The starting design was a nanobody modelled against the bacterial transcriptional regulator YqjI, with its CDR2 and CDR3 loops lying across the target's strands and neighboring helices.

Target: MNSQLFAGTLEMLILELVSEGPTYGYEITQQVTNRSSNEFELKEGSLYPALHKMQRKKLLKSFWREVDGRRRKYYELTIQGQKALNEKRQEWKQFSSAIDRILGAQSGLA

Starting nanobody: QVQLVESGGGLVQAGGSLRLSCAASGFDVSSDDMAWFRRAPGKEREFVAAIDTADGRTFYTDSVKGRFTISRDHAKNTVSLQMNSLRPEDTAVYYCATDLGGDDFGYWGQGTRVTVSA

In silico complex, binder last:
């Protein structure tokens, strides 16, 4: 797995997962692993710094919820976060299409 | 080894003020969420205040809003709780806690006793 390619998409993946409803860090790691069929391994050492950075950029907002006698930190998308997700989805679509056209022209798959 | 050591507790009359301090070692208070909890005699431990490490936002239980202020000092590696307008119902052992970058507050100090007399 190319770690630089994964790192470059991490923010978009987090935004997508959080857009589905309020969630917490461990659940995000499980969803990344499960939905990528184990192609991506998102470790806590990478996840929490990214979450904190996205909070500082106001793309996410956090709150605590009582769960099983513990206060668990949850994240939800802000209006700015939803806008960022929409932009990243569009950028990804344009980027992947451009790459496919180059690979198709090089391989003759037009 | 992670350690949290609370100090600043004591006896104070209603309406008075106290400042609690929590010295952290083994981790950086600016890297992880920090919180204060309290346990009144005969009651369950309850949340008091937290500070979000990422954006510095503060959160308070309703009964202390406007009276208590949580803050942190990166240079001294401490978190503080300024308690103003104290009431007898604020009498409790106060605990400092951290999540160490996880989802839950799982690391605790031994606590400092606060007694507010009528």
């Amino acid at each position: 797995m190319n770690s630089q390619l994964f790192a470059g998409t991490l923010e978009m993946l987090i935004l997508e997962l959080v857009s589905e409803g309020p969630t917490y860090g461990y659940e995000i790691t499980q969803q990344v692993t499960n939905r990528s069929s184990n192609e991506f391994e998102l470790k806590e050492g990478s996840l929490y710094p990214a979450l904190h950075k996205m909070q500082r950029k106001k793309l996410l907002k956090s709150f605590w919820r009582e769960v099983d006698g513990r206060r668990r930190k949850y994240y939800e998308l802000t209006i700015q976060g939803q806008k960022a997700l929409n932009e990243k989805r569009q950028e990804w679509k344009q980027f992947s299409s451009a790459i496919d056209r180059i690979l198709g022209a090089q391989s003759g798959l037009a | 080894q992670v350690q949290l050591v609370e100090s600043g507790g004591g006896l104070v009359q209603a309406g008075g003020s106290l400042r609690l301090s929590c010295a952290a070692s083994g981790f950086d208070v600016s890297s992880d969420d920090m919180a204060w909890f309290r346990r009144a005699p005969g009651k369950e431990r309850e949340f008091v205040a937290a500070i979000d490490t990422a954006d510095g936002r503060t959160f308070y239980t309703d009964s202390v809003k406007g009276r208590f202020t949580i803050s942190r000092d990166h240079a001294k590696n401490t978190v503080s709780l300024q308690m103003n307008s104290l009431r007898p119902e604020d009498t409790a052992v106060y605990y400092c806690a951290t999540d160490l970058g996880g989802d839950d507050f799982g690391y605790w100090g031994q606590g400092t006793r606060v007694t507010v007399s009528a």

With each chain numbered sequentially, rather than by an antibody scheme, binder Ala50, Phe59 and Phe105 gathered around target Trp64. Binder Asp33 and Asp52 formed salt bridges with target Lys73, binder Asp104 paired with target Arg70 and Arg72, and binder Asp103 reached the target backbone at Gly25 and Tyr26. All the structures and effects described here came from computation, and none was checked by experiment.

The first candidate, F105Y in CDR3, was predicted to be very damaging. The phenylalanine had rested against target Trp64, and the tyrosine version could not be placed reliably. The added hydroxyl may have lacked room or a polar partner.

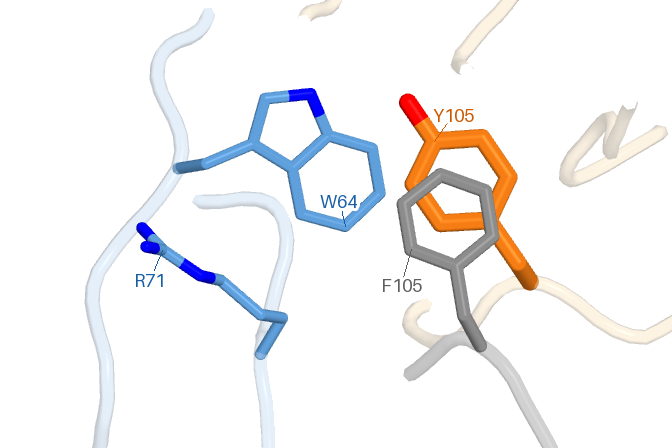
F105Y beside target Trp64 and Arg71, with the old side chain in gray, the new one in orange and target residues in blue. Only one of the repeated predictions is pictured each time, with dashes for its possible hydrogen bonds; the text follows the consensus of the predictions, so the two can differ.

A50S in CDR2 gave a large predicted loss. The alanine had also touched target Trp64, and no dependable complex emerged with serine. Since serine is only a little larger, polarity beside the indole ring was a plausible cause.

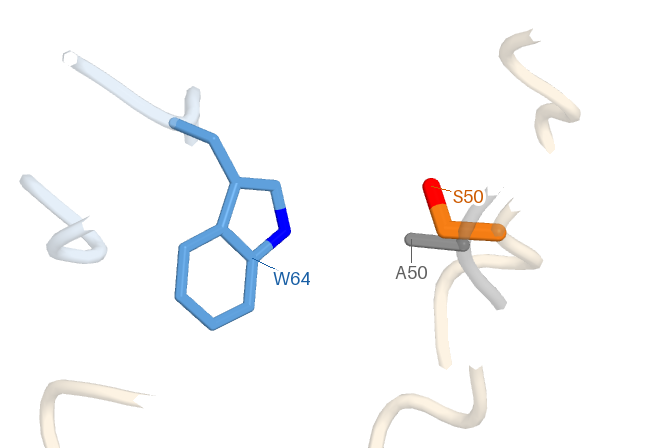
A50S next to target Trp64.

S31T/A54I was predicted to be tolerated, with no real change, and was not kept. In CDR1, Thr31 gave up serine's marginal contact with target His52. In CDR2, Ile54 retained alanine's contacts with target His52 and Gln55 and added Arg56. Gains and losses elsewhere may have cancelled: for example, the binder's Gly101 backbone gained a hydrogen bond to target His52, while binder Thr53 stopped packing there.

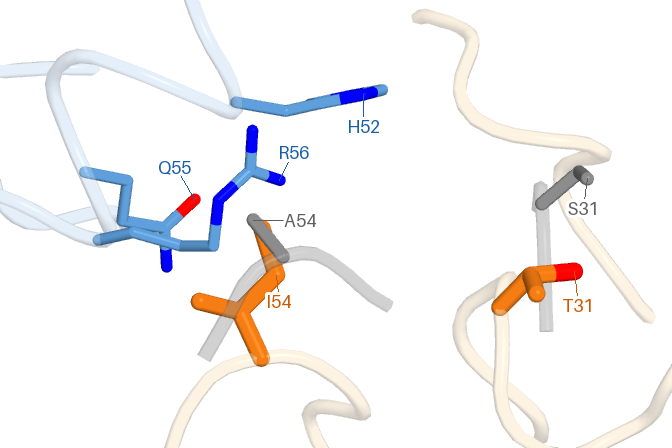
S31T/A54I with target His52, Gln55 and Arg56.

A54I alone was disfavored by the calculation. Alanine's fit against the target helix at His52 and Gln55 gave way to an uncertain placement. Isoleucine had been accommodated alongside S31T, so its cost seemed to depend on context, for reasons the contacts did not reveal.

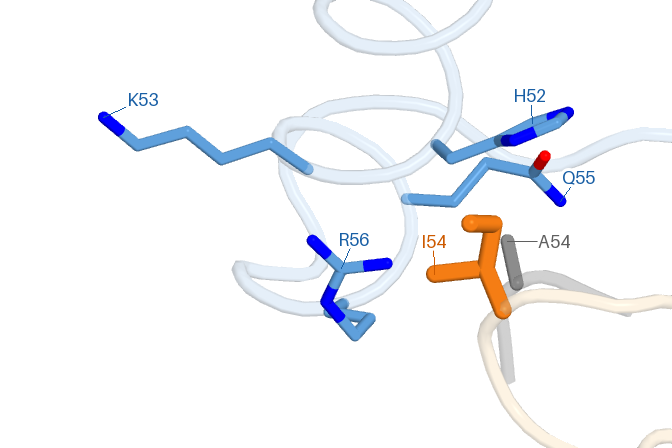
A54I laid onto the parent pose, near target His52, Lys53, Gln55 and Arg56.

For D103W in CDR3, the predicted effect was strongly negative. The aspartate had nestled against target Tyr24, Gly25 and Arg72, hydrogen bonding to Tyr48 and the backbone of Gly25 and Tyr26, while its own backbone paired with that of target Lys73. Tryptophan yielded no credible pose. A small carboxylate suits the exposed amides at the start of a helix, a role an indole probably could not fill.

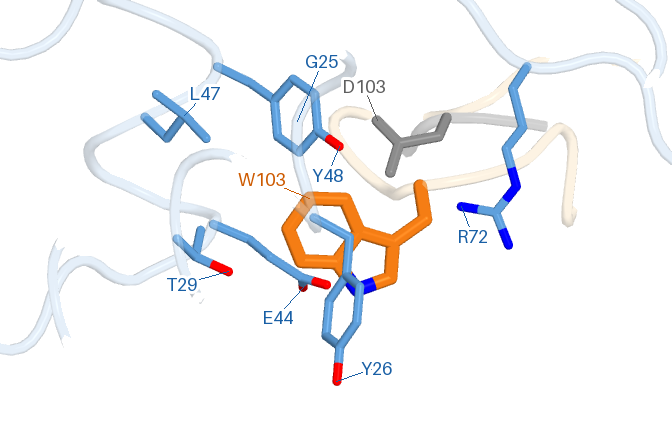
D103W among target Gly25, Tyr26, Tyr48 and Arg72.

F59W/F105W was predicted to be very harmful. Both phenylalanines had flanked target Trp64, and the double mutant had no well-defined position. Larger rings might have crowded the site, though neither mutation was tried alone.

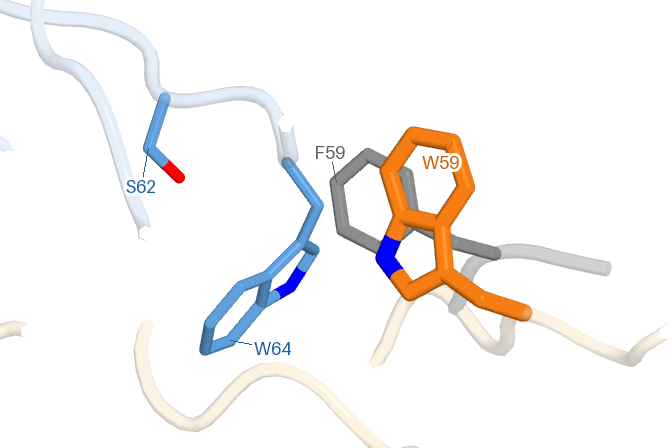
F59W beside target Ser62 and Trp64.

D103A brought a large predicted loss, and the model could not seat the binder convincingly. Alanine cannot reproduce the side-chain hydrogen bonds to target Gly25, Tyr26 and Tyr48, which suggested that bulk had not been tryptophan's only problem.

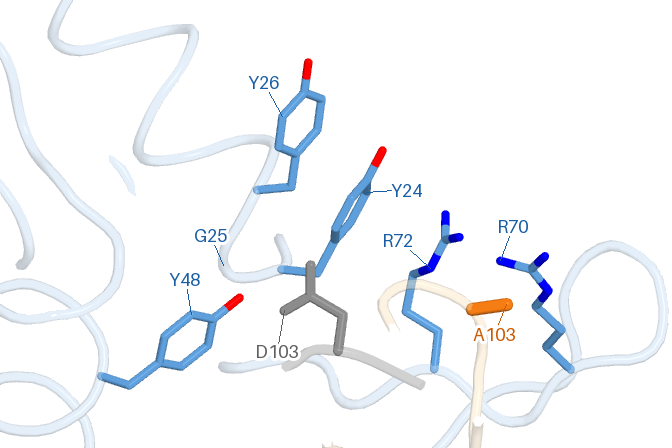
D103A laid onto the parent pose, near target Tyr24, Gly25, Tyr26 and Tyr48.

The calculation strongly disfavored R57S/D103S, leaving the binding mode unresolved. Arg57 in CDR2 had hydrogen bonded to the backbone of target Ser62. Serine is polar, but it lacks the reach and charge of either residue it replaced, so both mutations could have contributed.

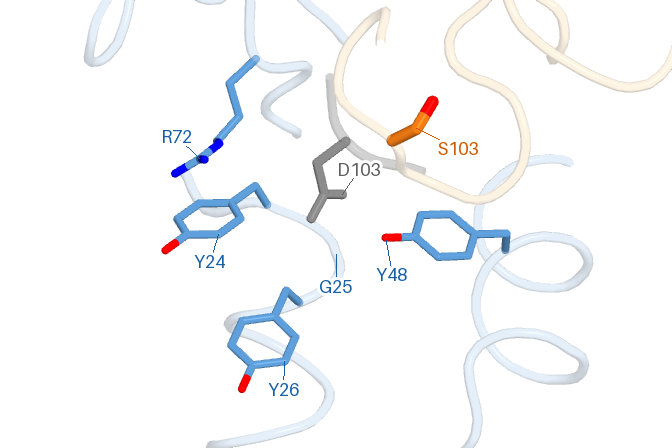
D103S laid onto the parent pose, with target Gly25, Tyr26 and Tyr48.

D52E in CDR2 was predicted to be severely damaging. The aspartate had combined hydrogen bonds to target Gln55 and Ser62 with a salt bridge to Lys73, and glutamate produced no reliable arrangement. With charge unchanged, the extra methylene probably put the carboxylate out of register.

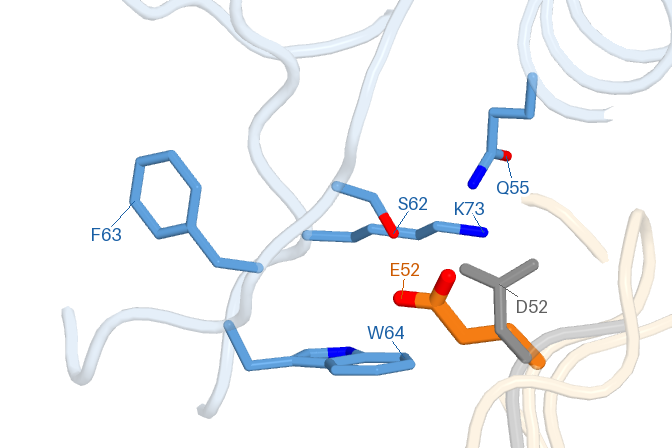
D52E laid onto the parent pose, among target Gln55, Ser62 and Lys73.

T58L/D104E was predicted to be advantageous and became the parent sequence. Glu104 in CDR3 preserved the packing and salt bridges with target Arg70 and Arg72, although binder Asp103 no longer leaned on Arg72. Position 58 in CDR2 had no consistent target contact before or after. A longer acid may have met the flexible arginines more comfortably, but the gain could not be assigned to either mutation.

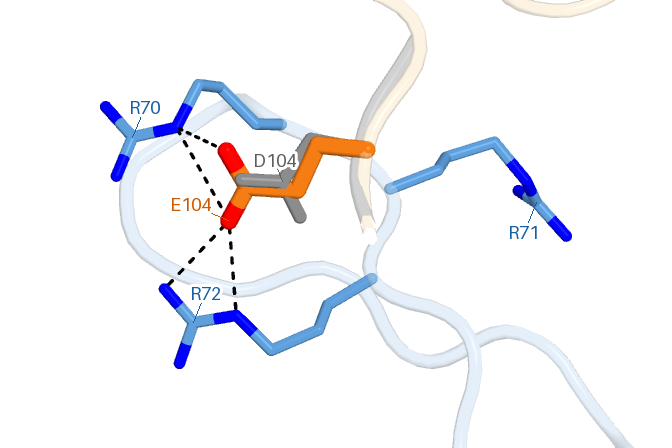
D104E with target Arg70, Arg71 and Arg72.

On this new parent, R57S/D103Q had a strongly negative predicted effect and no trustworthy pose. It removed the arginine that bonded to target Ser62 and put a longer, neutral amide at 103. Glutamine can accept hydrogen bonds, but may have been a poor match for the target backbone at Gly25 and Tyr26.

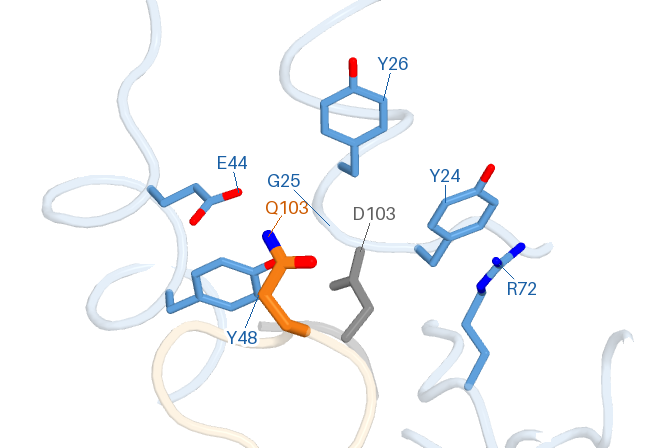
D103Q laid onto the parent pose, near target Gly25, Tyr26, Glu44 and Tyr48.

T53P/A54I was predicted to be highly harmful. Binder Thr53 had only grazed target His52, with Ala54 against the same helix, and the mutant's placement was uncertain. Proline could have distorted CDR2, and isoleucine had already been unfavorable alone in the starting design.

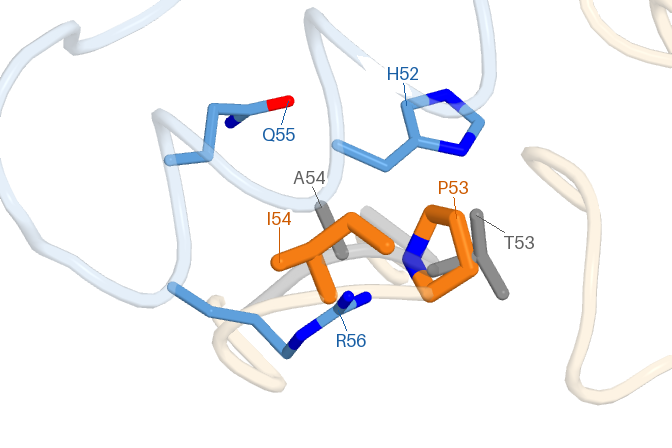
T53P/A54I facing target His52, Gln55 and Arg56.

D32Y/T53S gave a predicted gain, and both mutations joined the parent sequence. Neither aspartate nor tyrosine at CDR1 position 32 engaged the target consistently, and Ser53 brushed target His52 much as threonine had. The contacts did not explain the improvement.

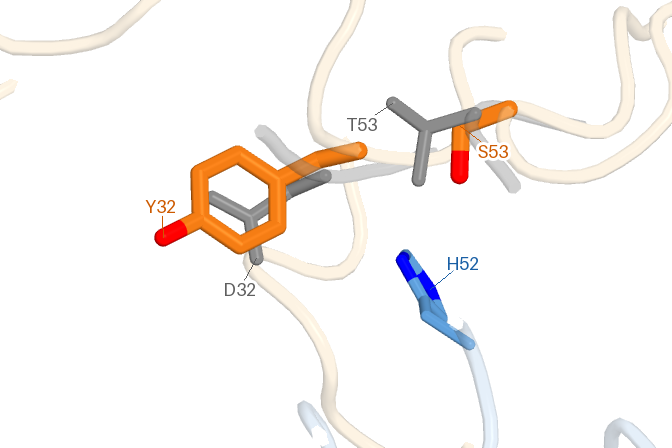
D32Y/T53S with target His52.

D33G/D103E was heavily disfavored by the calculation, with no convincing complex. Asp33 in CDR1 had lain against target Trp64 and Lys73 and paired with the lysine's charge. Glycine removed that side chain, while glutamate at 103 may have overshot the target's backbone amides. Either might have been enough.

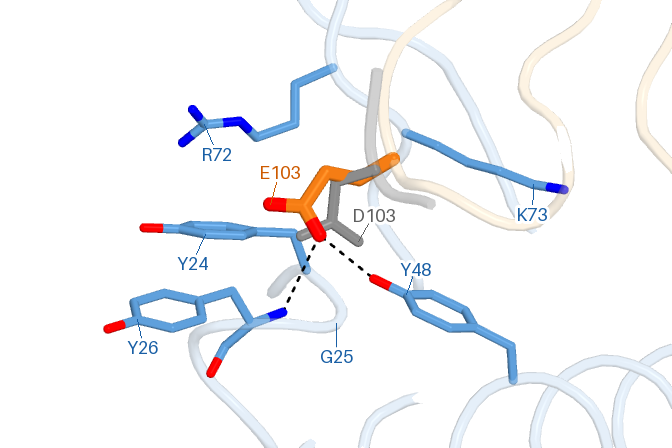
D103E among target Gly25, Tyr26, Tyr48 and Lys73.

For D52Y/D103E, the predicted loss was large and the pose unsettled. Tyrosine replaced the compact acid between target Gln55, Ser62 and Lys73 with a bulky neutral ring. That could itself have been disruptive, so the cost of Glu103 remained unknown.

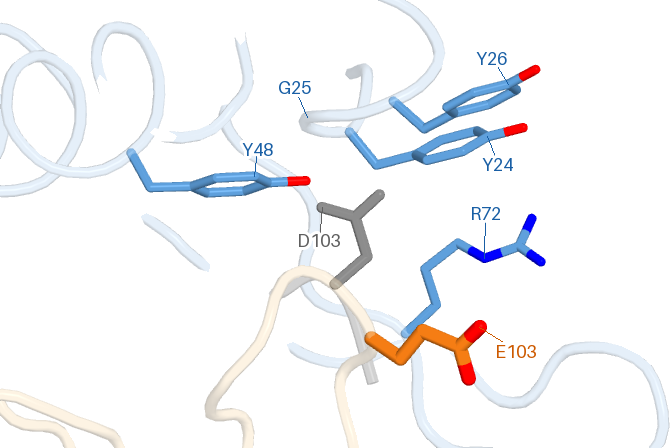
D103E laid onto the parent pose, near target Tyr24, Gly25, Tyr26 and Tyr48.

A54L was predicted to be very damaging. In this parent the alanine sat against target Gln55, and the leucine variant could not be positioned with confidence. Together with the isoleucine candidates, this suggested that larger side chains fitted against the helix only in some contexts.

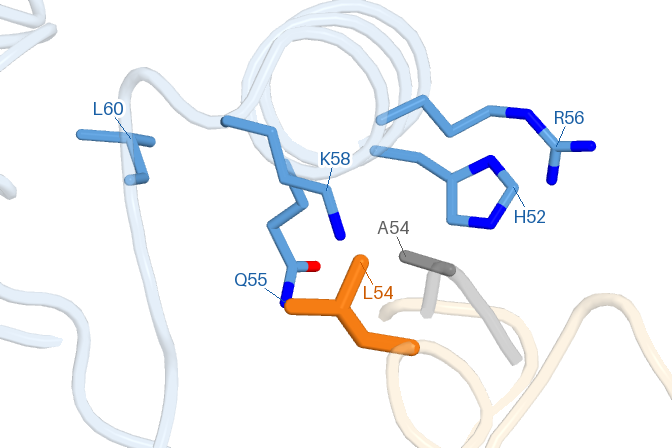
A54L beside target His52, Gln55 and Arg56.

The predicted effect of S31F/D55L was negative. Phe31 lost serine's faint contact with target His52, while Leu55 in CDR2 merely skimmed target Gln55, as aspartate had, and Arg56. The binder's Ala54 backbone gained a hydrogen bond to target Arg56, but binder Asp52 lost its bonds to target Gln55 and Ser62, and binder Asp33 its packing on target Lys73. Those losses probably outweighed the new bond.

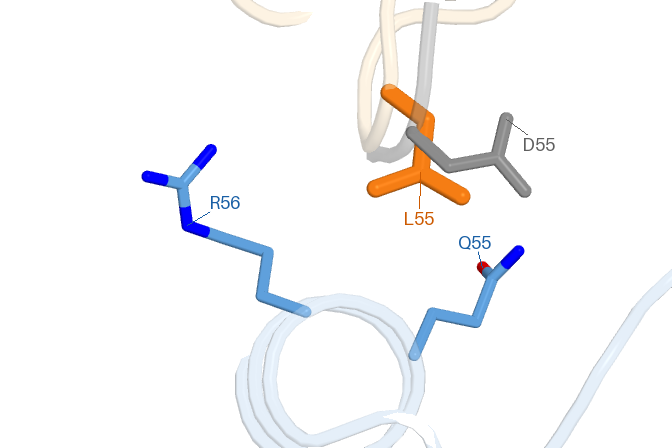
D55L next to target Gln55 and Arg56.

S53L/R57N was predicted to be harmful. Leu53 made fuller contact with target His52 than serine had, but Asn57 kept neither arginine's packing against target Lys61 nor its hydrogen bonds to Ser62. The shorter side chain may have surrendered more on the strand than leucine added on the helix.

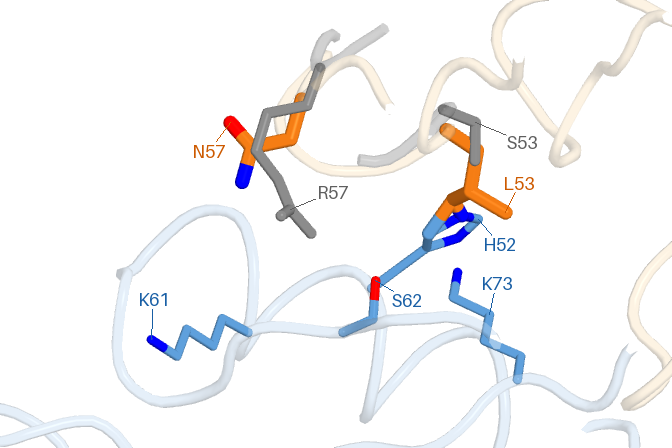
S53L/R57N with target His52, Lys61, Ser62 and Lys73.

D99N in CDR3 was predicted to be helpful and was carried forward. The aspartate had made no lasting target contact, whereas asparagine lightly touched target Trp64 and Lys73. Such faint contacts explained little, but removing a charge near the indole and the binder's other acids may have made this position easier to bury.

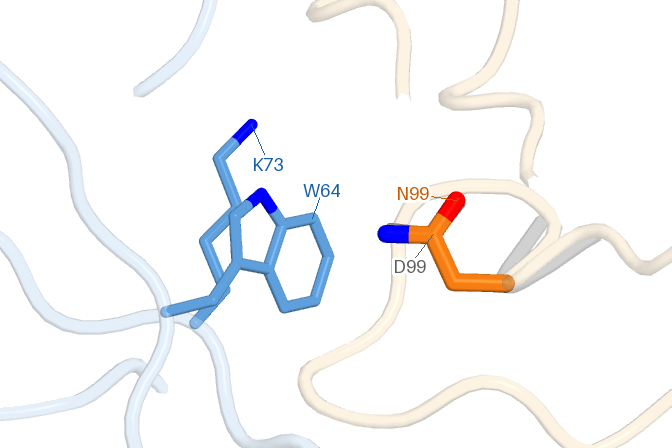
D99N near target Trp64 and Lys73.

The best design overall carried D32Y/T53S/T58L/D99N/D104E. The calculation favored it by a large margin over the start and gave it a confident interface.

Final nanobody: QVQLVESGGGLVQAGGSLRLSCAASGFDVSSYDMAWFRRAPGKEREFVAAIDSADGRLFYTDSVKGRFTISRDHAKNTVSLQMNSLRPEDTAVYYCATNLGGDEFGYWGQGTRVTVSA

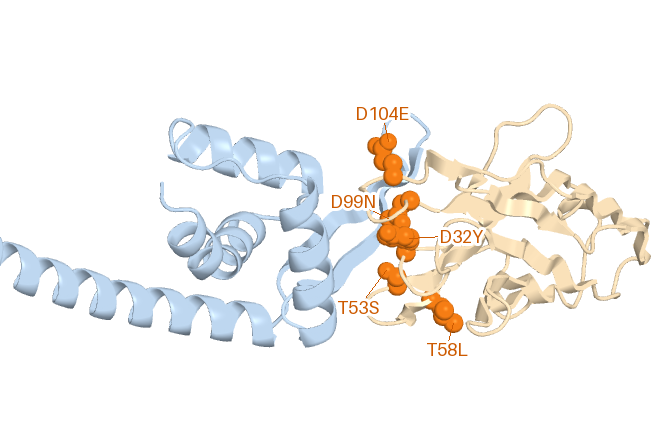
The final complex, with the target in pale blue, the binder in pale orange and side chains that differ from the start as orange spheres.

Overall, the predictions favored a binder with precisely placed acids: Asp103 at target Gly25, Tyr26 and Tyr48, Asp33 and Asp52 around target Lys73, and an acid at 104 for target Arg70 and Arg72. Glutamate was accommodated at 104 but not at 52, and the peripheral binder position 99 did better as neutral asparagine.

They also favored nonpolar packing, with binder Phe59 and Phe105 on target Trp64 and binder Phe37, Phe47 and Phe105 on target Arg71. The long binder Arg57 reached the target strand at Lys61 and Ser62, while the small Ser53 and Ala54 fitted the target helix, with Ser53 hydrogen bonding to target His52 in the final model. The candidates to avoid, by these predictions, were those that replaced binder Asp103 or Asp52, added a hydroxyl at 50 or 105, enlarged both rings around target Trp64 or, in most contexts, added bulk at 54. Removing binder Asp33 or shortening Arg57 also looked unfavorable, although those mutations were only tried in combination.